# Shaping a nanobody against a TF-B3 domain-containing protein

The target is a TF-B3 domain-containing protein from the mallow family, Malvaceae, and the sequence used may be just one domain of it. The binding site combines a polar loop near the N-terminus, a lysine-bearing helix, hydrophobic strand residues and a loop farther along the chain.

Target sequence: MGVPPLYSETNEIFSKDLSETDVGVRLSFPMKALKVFQFLEGENKMEFEAADGIGKRWIFGLSKRKARHPKPVLSSGWLAYVRAKGLQIKDRFVLYGDLDNLSTKKRFRVRAQRKVRRPIKLFGKEIHVEEVWVDVEELEGLKREVSRSIL

Starting nanobody: QVQLVETGGGLVQTGGSLRLSCKASGRTFDLINTGWFRQAPGKERDFVAKINEVSDTPTYADSVKGRFTISRDNASNMVYLLMNNLKPEDTAVYYCAAGADPFRRFSDPSNIDYWGQGTQVTVSS

Predicted starting complex, target first:
């Protein structure tokens, strides 16, 4: 399974670099992203399902406060996601939207990414190092392959 | 509804720079993406760049990455496209585009909710 083409094949709702509180307690949700969600009248909580890059489905609780500053957060489901993905401070969380091909029903997707340093070589020589975002699932796969190849 | 008005097109030499502006007015609250397409004579409208209104994250077509910069001024509802190191193949009518549906790809022109009237950019060799 490839990533979408660089310039527009997926439609990002938002991305966020994770803070210490995001990793340890709950995800602080962007205020502007609330316009994508429809809460029932009078409700300040809802759940939504999102699929990750390996096809696992996650159920997140999105809540906001009734106060002047709603401070939306993901709470339920979030720390389980953090633990399953091994998320760290400054990892990137991305929320995407797409349509189910069969039902045309709106679906959410999530990705978790880590910035890694990668050497670039020309004629076998390392000429500089670039930083790239890589899905954390790919990093776990690479670690396992390296461990096996030592033999 | 939303109205989009482009300005800043014109004639420029190869290697030159130009900045396009797009003013959005009307019911802009629901917009998720604003960006640019271009159409050369005899060709289809092609995606150039977009900016996500929620996280201010830019996305670029491969052919313009590194040369073009999209930016947004939330207070004035302006979106800008700074085009550097222009080439003759950048010659086209440039359209401002906006969409309110984050579940559809912005790069597909059939998914665009609002179009501007377009502004001509001509890059001479």
């Amino acid at each position: 399974m490839g990533v979408p083409p660089l310039y527009s094949e997926t439609n990002e709702i938002f991305s966020k670099d994770l803070s210490e509180t995001d990793v340890g307690v709950r995800l602080s949700f962007p205020m502007k992203a609330l316009k994508v969600f429809q809460f029932l009248e009078g409700e300040n909580k809802m759940e939504f399902e999102a699929a990750d890059g390996i096809g696992k489905r996650w159920i997140f609780g999105l809540s906001k406060r009734k106060a002047r500053h709603p401070k939306p957060v993901l709470s339920s489901g979030w720390l389980a996601y953090v633990r399953a993905k091994g998320l760290q401070i400054k990892d990137r969380f991305v929320l995407y939207g797409d349509l189910d091909n069969l039902s045309t029903k709106k679906r959410f997707r999530v990705r978790a990414q880590r910035k890694v340093r990668r050497p670039i070589k020309l004629f076998g020589k390392e000429i500089h190092v670039e930083e790239v975002w890589v899905d954390v699932e790919e990093l776990e796969g690479l670690k396992r392959e390296v461990s096996r190849s030592i033999l | 509804q939303v109205q989009l008005v482009e300005t800043g097109g014109g004639l420029v030499q190869t290697g030159g720079s130009l900045r396009l502006s797009c003013k959005a007015s009307g019911r802009t609250f629901d917009l998720i993406n604003t960006g640019w397409f271009r159409q050369a004579p005899g060709k289809e409208r092609d995606f150039v760049a977009k900016i996500n209104e929620v996280s201010d994250t830019p996305t670029y077509a491969d052919s313009v990455k590194g040369r073009f910069t999209i930016s947004r001024d939330n207070a004035s509802n302006m979106v800008y496209l700074l085009m550097n190191n222009l080439k003759p193949e950048d010659t086209a009518v440039y359209y401002c585009a906006a969409g309110a549906d984050p579940f559809r790809r912005f790069s597909d022109p059939s998914n665009i909710d609002y179009w501007g009237q377009g502004t001509q950019v001509t890059v001479s060799s």

All structures and binding effects described here are predicted by computation, not measured at the bench. Residues are numbered sequentially along each chain, without an antibody numbering scheme, and belong to the nanobody unless marked as the target's. Each variant adds a mutation to the incumbent, the best design so far, and is compared with it.

## CDR3 and CDR1 along the helix and N-terminal loop

The first variant, P102F in CDR3, comes out behind the starting design in the prediction. Pro102 rests against target Ile13 and Val36, and phenylalanine extends that contact to target Asn11 and Glu12. However, Asn52 loses its hydrogen bond to the target's Ile13 backbone, and Ser55 its bond to target Glu12. The ring may cost CDR2 more than it adds, and proline stays.

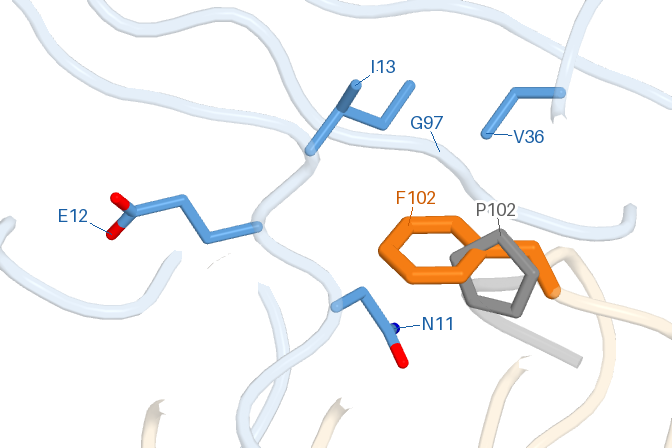
P102F is shown with the old side chain in gray, the new one in orange, and target Asn11, Glu12, Ile13, Val36 and Gly97 in blue. Here and below, any dashes link polar atoms that lie close in one sampled model; the text counts only contacts that most of the models share.

With I32G in CDR1, predicted affinity is essentially unchanged. Glycine gives up the isoleucine's contact with target Lys35, but Asp30 forms a salt bridge to that lysine and Leu31 reaches target Val36. The neighbors seem to compensate, and the mutation is not kept.

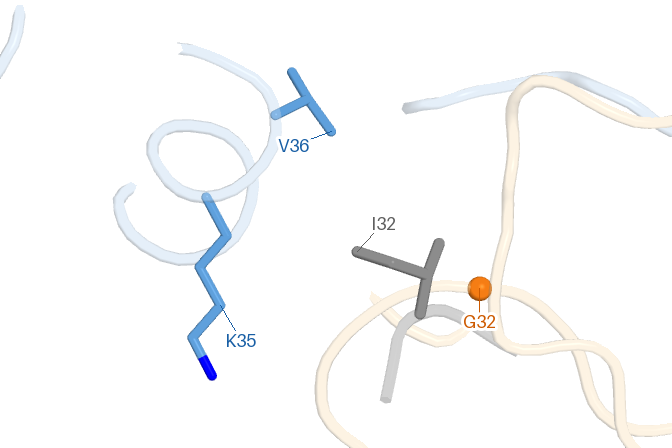
I32G appears beside target Lys35 and Val36.

R105N in CDR3 finishes about level with the incumbent by the score. The arginine's packing and salt bridge with target Glu9 give way to a hydrogen bond with target Thr10. This looks like an even trade of polar contacts, and Arg105 remains.

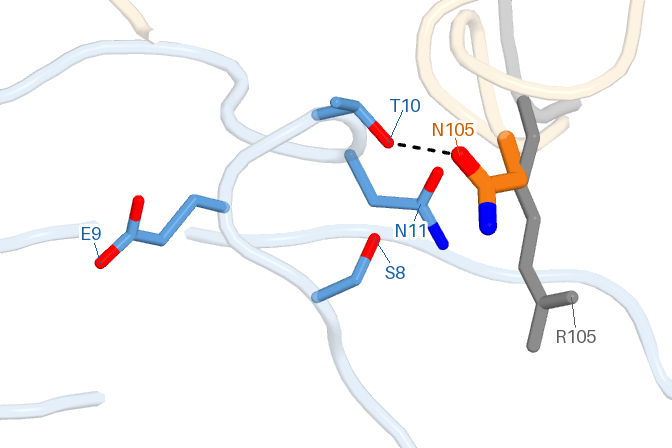
R105N is drawn with target Ser8, Glu9, Thr10 and Asn11.

I32F makes the modelled interaction stronger. Where isoleucine meets only target Lys35, phenylalanine also lies against target Ile13 and Val36. Its broad ring probably covers this hydrophobic patch well enough to outweigh a lost contact between Val54 and target Ala33. This variant becomes the incumbent.

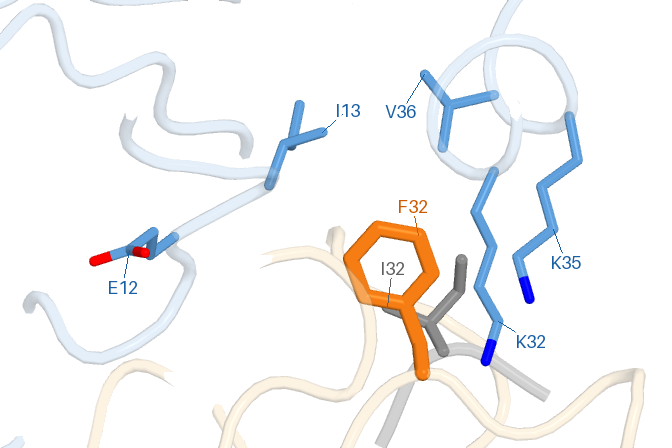
I32F is shown among target Glu12, Ile13, Lys32, Lys35 and Val36.

## CDR2 and its polar neighbors

E53D leaves predicted affinity about where it was. Glutamate only grazes target Lys32, and the shorter aspartate only grazes target Lys32 and Lys35. The charges are complementary, but neither acid forms a salt bridge, which may explain the indifference. Glu53 is retained.

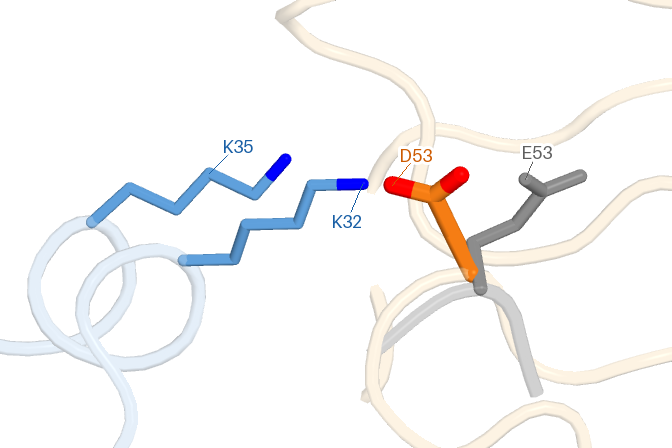
E53D appears with target Lys32 and Lys35.

The T59K variant roughly ties with the incumbent in the prediction. Threonine sits against target Thr10, whereas lysine finds no lasting partner. New hydrogen bonds to target Asn11, from Lys50 and the Arg104 backbone, may offset the loss. The mutation is not carried forward.

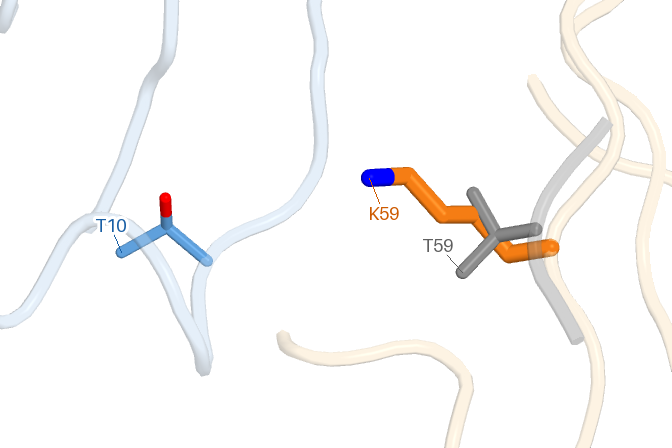
T59K is drawn beside target Thr10.

## CDR3 against the strands and helix

F103Y comes out far behind in the prediction. Phe103 nestles among target Ile13, Val36, Gly97, Asp98, Leu99, Lys106 and Phe108, a setting rich in nonpolar surface. The tyrosine variant cannot be placed reliably on the target, so its contacts are unknown. Its added hydroxyl may lack room or a hydrogen-bonding partner.

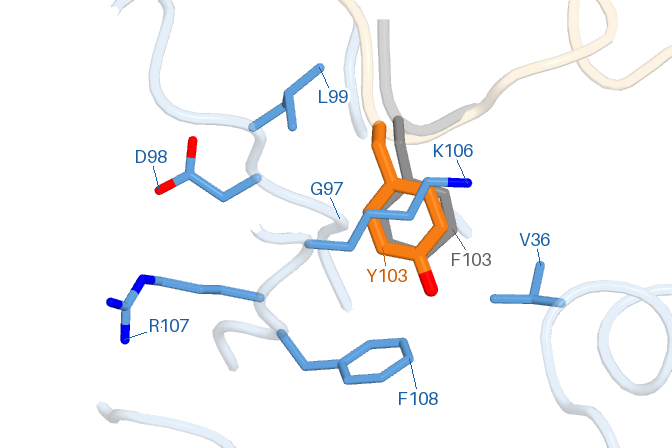
F103Y is shown with target residues including Val36, Gly97, Leu99 and Phe108.

With F103S, predicted affinity decreases sharply. Again there is no trustworthy bound arrangement to inspect. Serine is small and polar, and presumably cannot replace the ring's packing. Together with tyrosine, it suggests that both size and nonpolar character matter, so Phe103 stays.

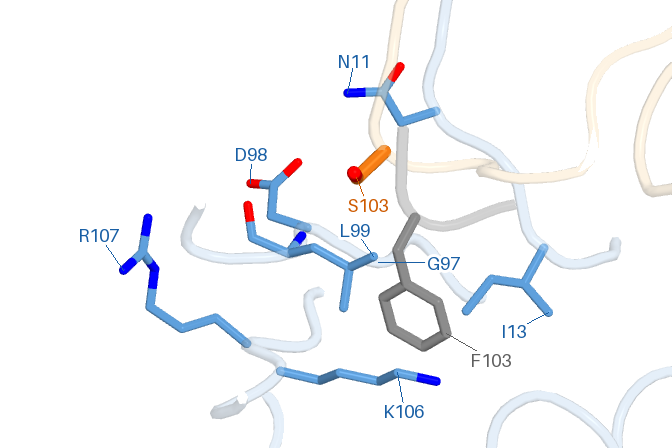
F103S appears with target residues including Ile13, Gly97, Leu99 and Lys106.

Next door, P102R is far inferior by the score. The incumbent's proline touches target Val36, while the arginine variant has no dependable placement. A plausible cause is the cost of bringing a charge against a hydrophobic patch. The mutation is discarded.

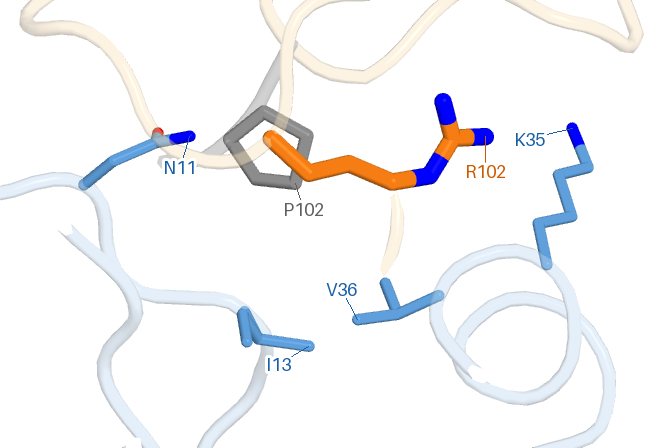
P102R is drawn with target Asn11, Ile13, Lys35 and Val36.

P102F, now made alongside Phe32, comes out ahead in the prediction. Phenylalanine keeps the proline's contact with target Val36, adds target Asn11 and Ile13, and hydrogen-bonds through its backbone to that asparagine. Asn33 and Lys50 also gain bonds to target Asn11, although Phe32 and Asn52 let go of target Ile13.

The incumbent now carries I32F and P102F. Only position 32 distinguishes this variant from the earlier P102F, so the two positions are coupled in the model. Perhaps Phe32 seats the nanobody in a way that accommodates the second ring.

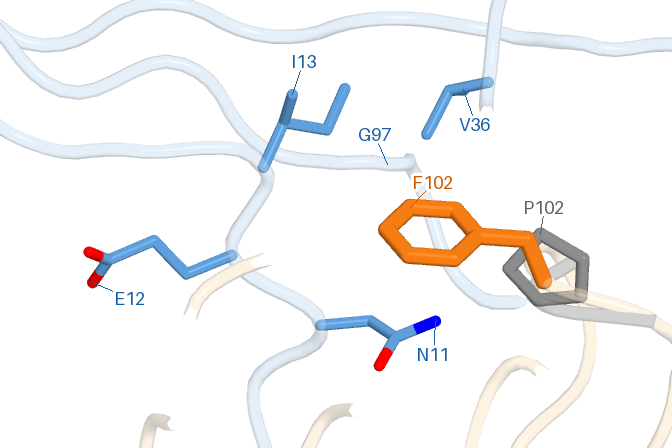
P102F is shown with target Asn11, Glu12, Ile13 and Val36, with the old binder laid onto the new pose.

## CDR1 and CDR2 at the helix and nearby strand

F32M makes the modelled interaction much weaker. Phe32 leans on target Lys35 and Val36, but methionine holds no stable contact and the nanobody shifts. The Phe29 backbone bond to target Lys35 disappears, as does the salt bridge from Lys50 to target Glu9. A flexible hydrophobic chain apparently cannot stand in for the flat ring, which is kept.

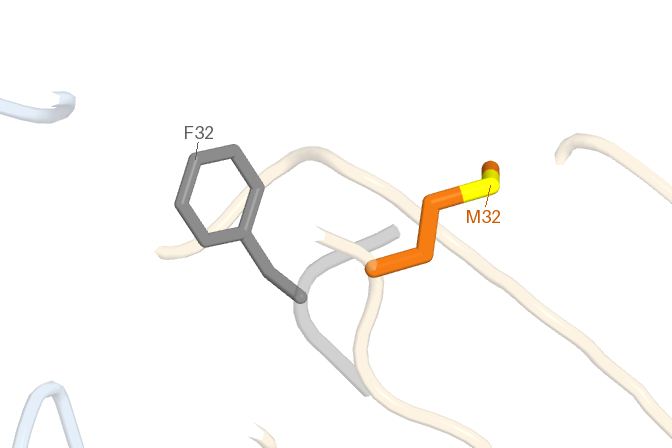
F32M is shown with the old binder laid onto the new pose and no target residue near enough to draw.

Predicted affinity decreases steeply with N52Y. Asn52 hydrogen-bonds to target Asn11 and the target's Glu12 backbone, whereas tyrosine merely brushes target Glu12 and Ile13. Nearby Val54 also loses its hold on target Ile13 and Val36. The position seems to suit a compact polar group, and asparagine remains.

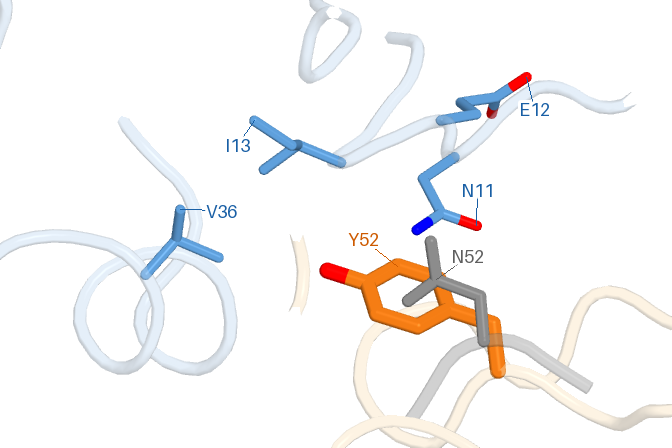
N52Y appears with target Asn11, Glu12, Ile13 and Val36.

L31H falls far behind the incumbent in the prediction. Leu31 bonds to target Lys35 through its backbone, while histidine scarcely reaches that residue. The nanobody moves, and Phe32 leaves target Lys35 and Val36. Histidine has the same backbone atoms, so the contacts do not explain why the shift occurs. Leucine stays.

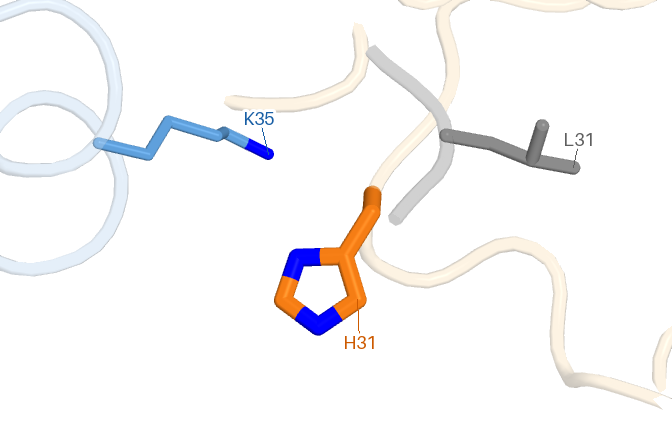
L31H is drawn beside target Lys35, with the old binder laid onto the new pose.

## CDR3 between the target's loops

F103R is greatly inferior by the score. In this incumbent, Phe103 fits against target Val36, Gly97, Lys106, Arg107 and Phe108, and shares a backbone-to-backbone hydrogen bond with target Asp100. Arginine loses these and only skims target Asn11, Leu99 and Ser103. Like tyrosine and serine, it is probably too polar or the wrong shape, and it is rejected.

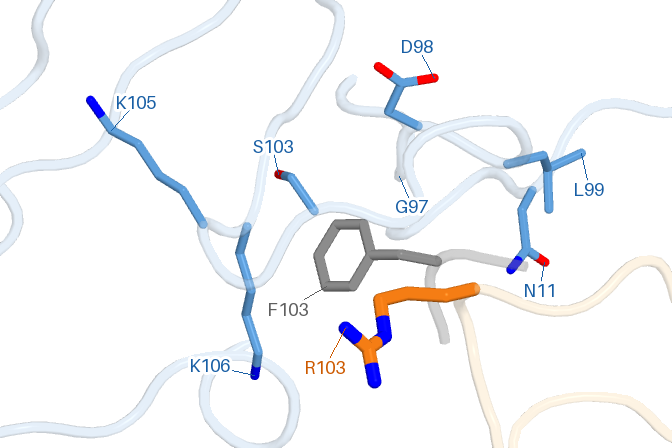
F103R is shown with target residues including Asn11, Gly97, Leu99 and Ser103.

With R105Q, the modelled interaction gets weaker. Arg105 now lies along target Pro5 and Leu99, while the shorter glutamine makes only glancing contact with target Asn11. Asn33 and Lys50 lose their bonds to that asparagine, and Lys50 its salt bridge to target Glu9. The arginine's changed role may explain why asparagine was tolerated earlier, yet glutamine is costly here. Arg105 is retained.

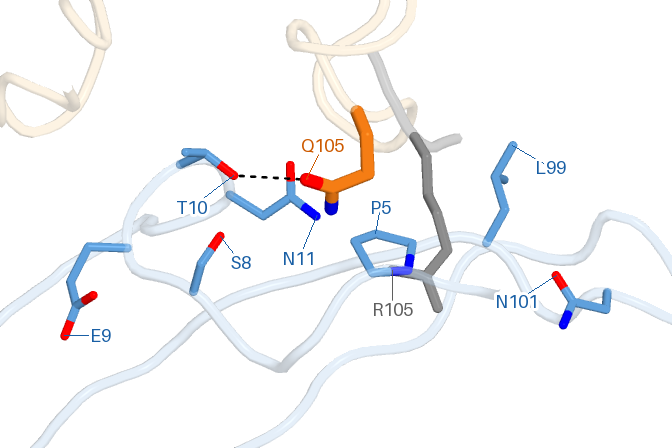
R105Q appears with target residues including Pro5, Glu9, Asn11 and Leu99.

F102I decreases predicted affinity. Isoleucine preserves the backbone bond to target Asn11 and the packing against target Asn11 and Ile13, but trades target Val36 for target Glu12. As the nanobody shifts, Val54 leaves target Ile13 and Val36, and the Lys50 salt bridge breaks. The smaller, branched side chain seems unable to span the patch, so Phe102 stays.

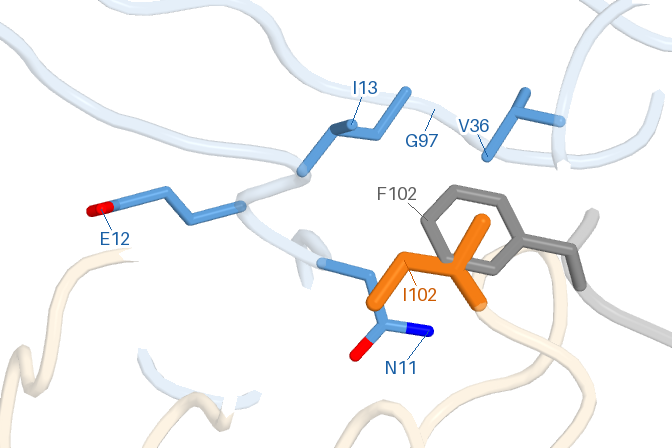
F102I is drawn with target Asn11, Glu12, Ile13 and Val36, with the old binder laid onto the new pose.

## The interface as a whole

The best design overall carries I32F and P102F. It comes out far ahead of the starting nanobody in the prediction, with moderate confidence in its modelled interface.

Final nanobody: QVQLVETGGGLVQTGGSLRLSCKASGRTFDLFNTGWFRQAPGKERDFVAKINEVSDTPTYADSVKGRFTISRDNASNMVYLLMNNLKPEDTAVYYCAAGADFFRRFSDPSNIDYWGQGTQVTVSS

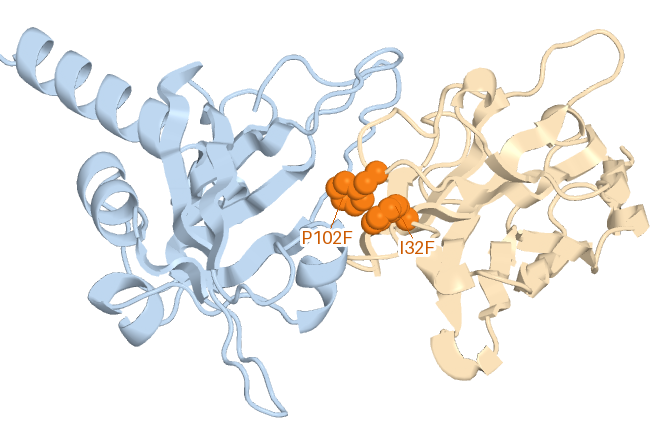
The final complex shows the target in pale blue and the nanobody in pale orange, with the I32F and P102F side chains as orange spheres.

The predictions favor phenylalanines at binder positions 32, 102 and 103, gathered around target Val36. Phe32 also covers target Lys35, Phe103 reaches target Gly97 and Phe108, and Phe102 extends to target Asn11 and Ile13, helping only once Phe32 is present.

Around these rings, the model favors a compact hydrogen-bonding residue at 52, which joins Asn33 and Lys50 in engaging target Asn11, along with leucine at 31 and the long arginine at 105. Positions 53 and 59 appear more tolerant, on limited evidence. The changes to avoid, by these predictions, are polar or charged groups at 103, arginine at 102, a bulky ring at 52, and non-aromatic substitutes for the paired rings at 32 and 102.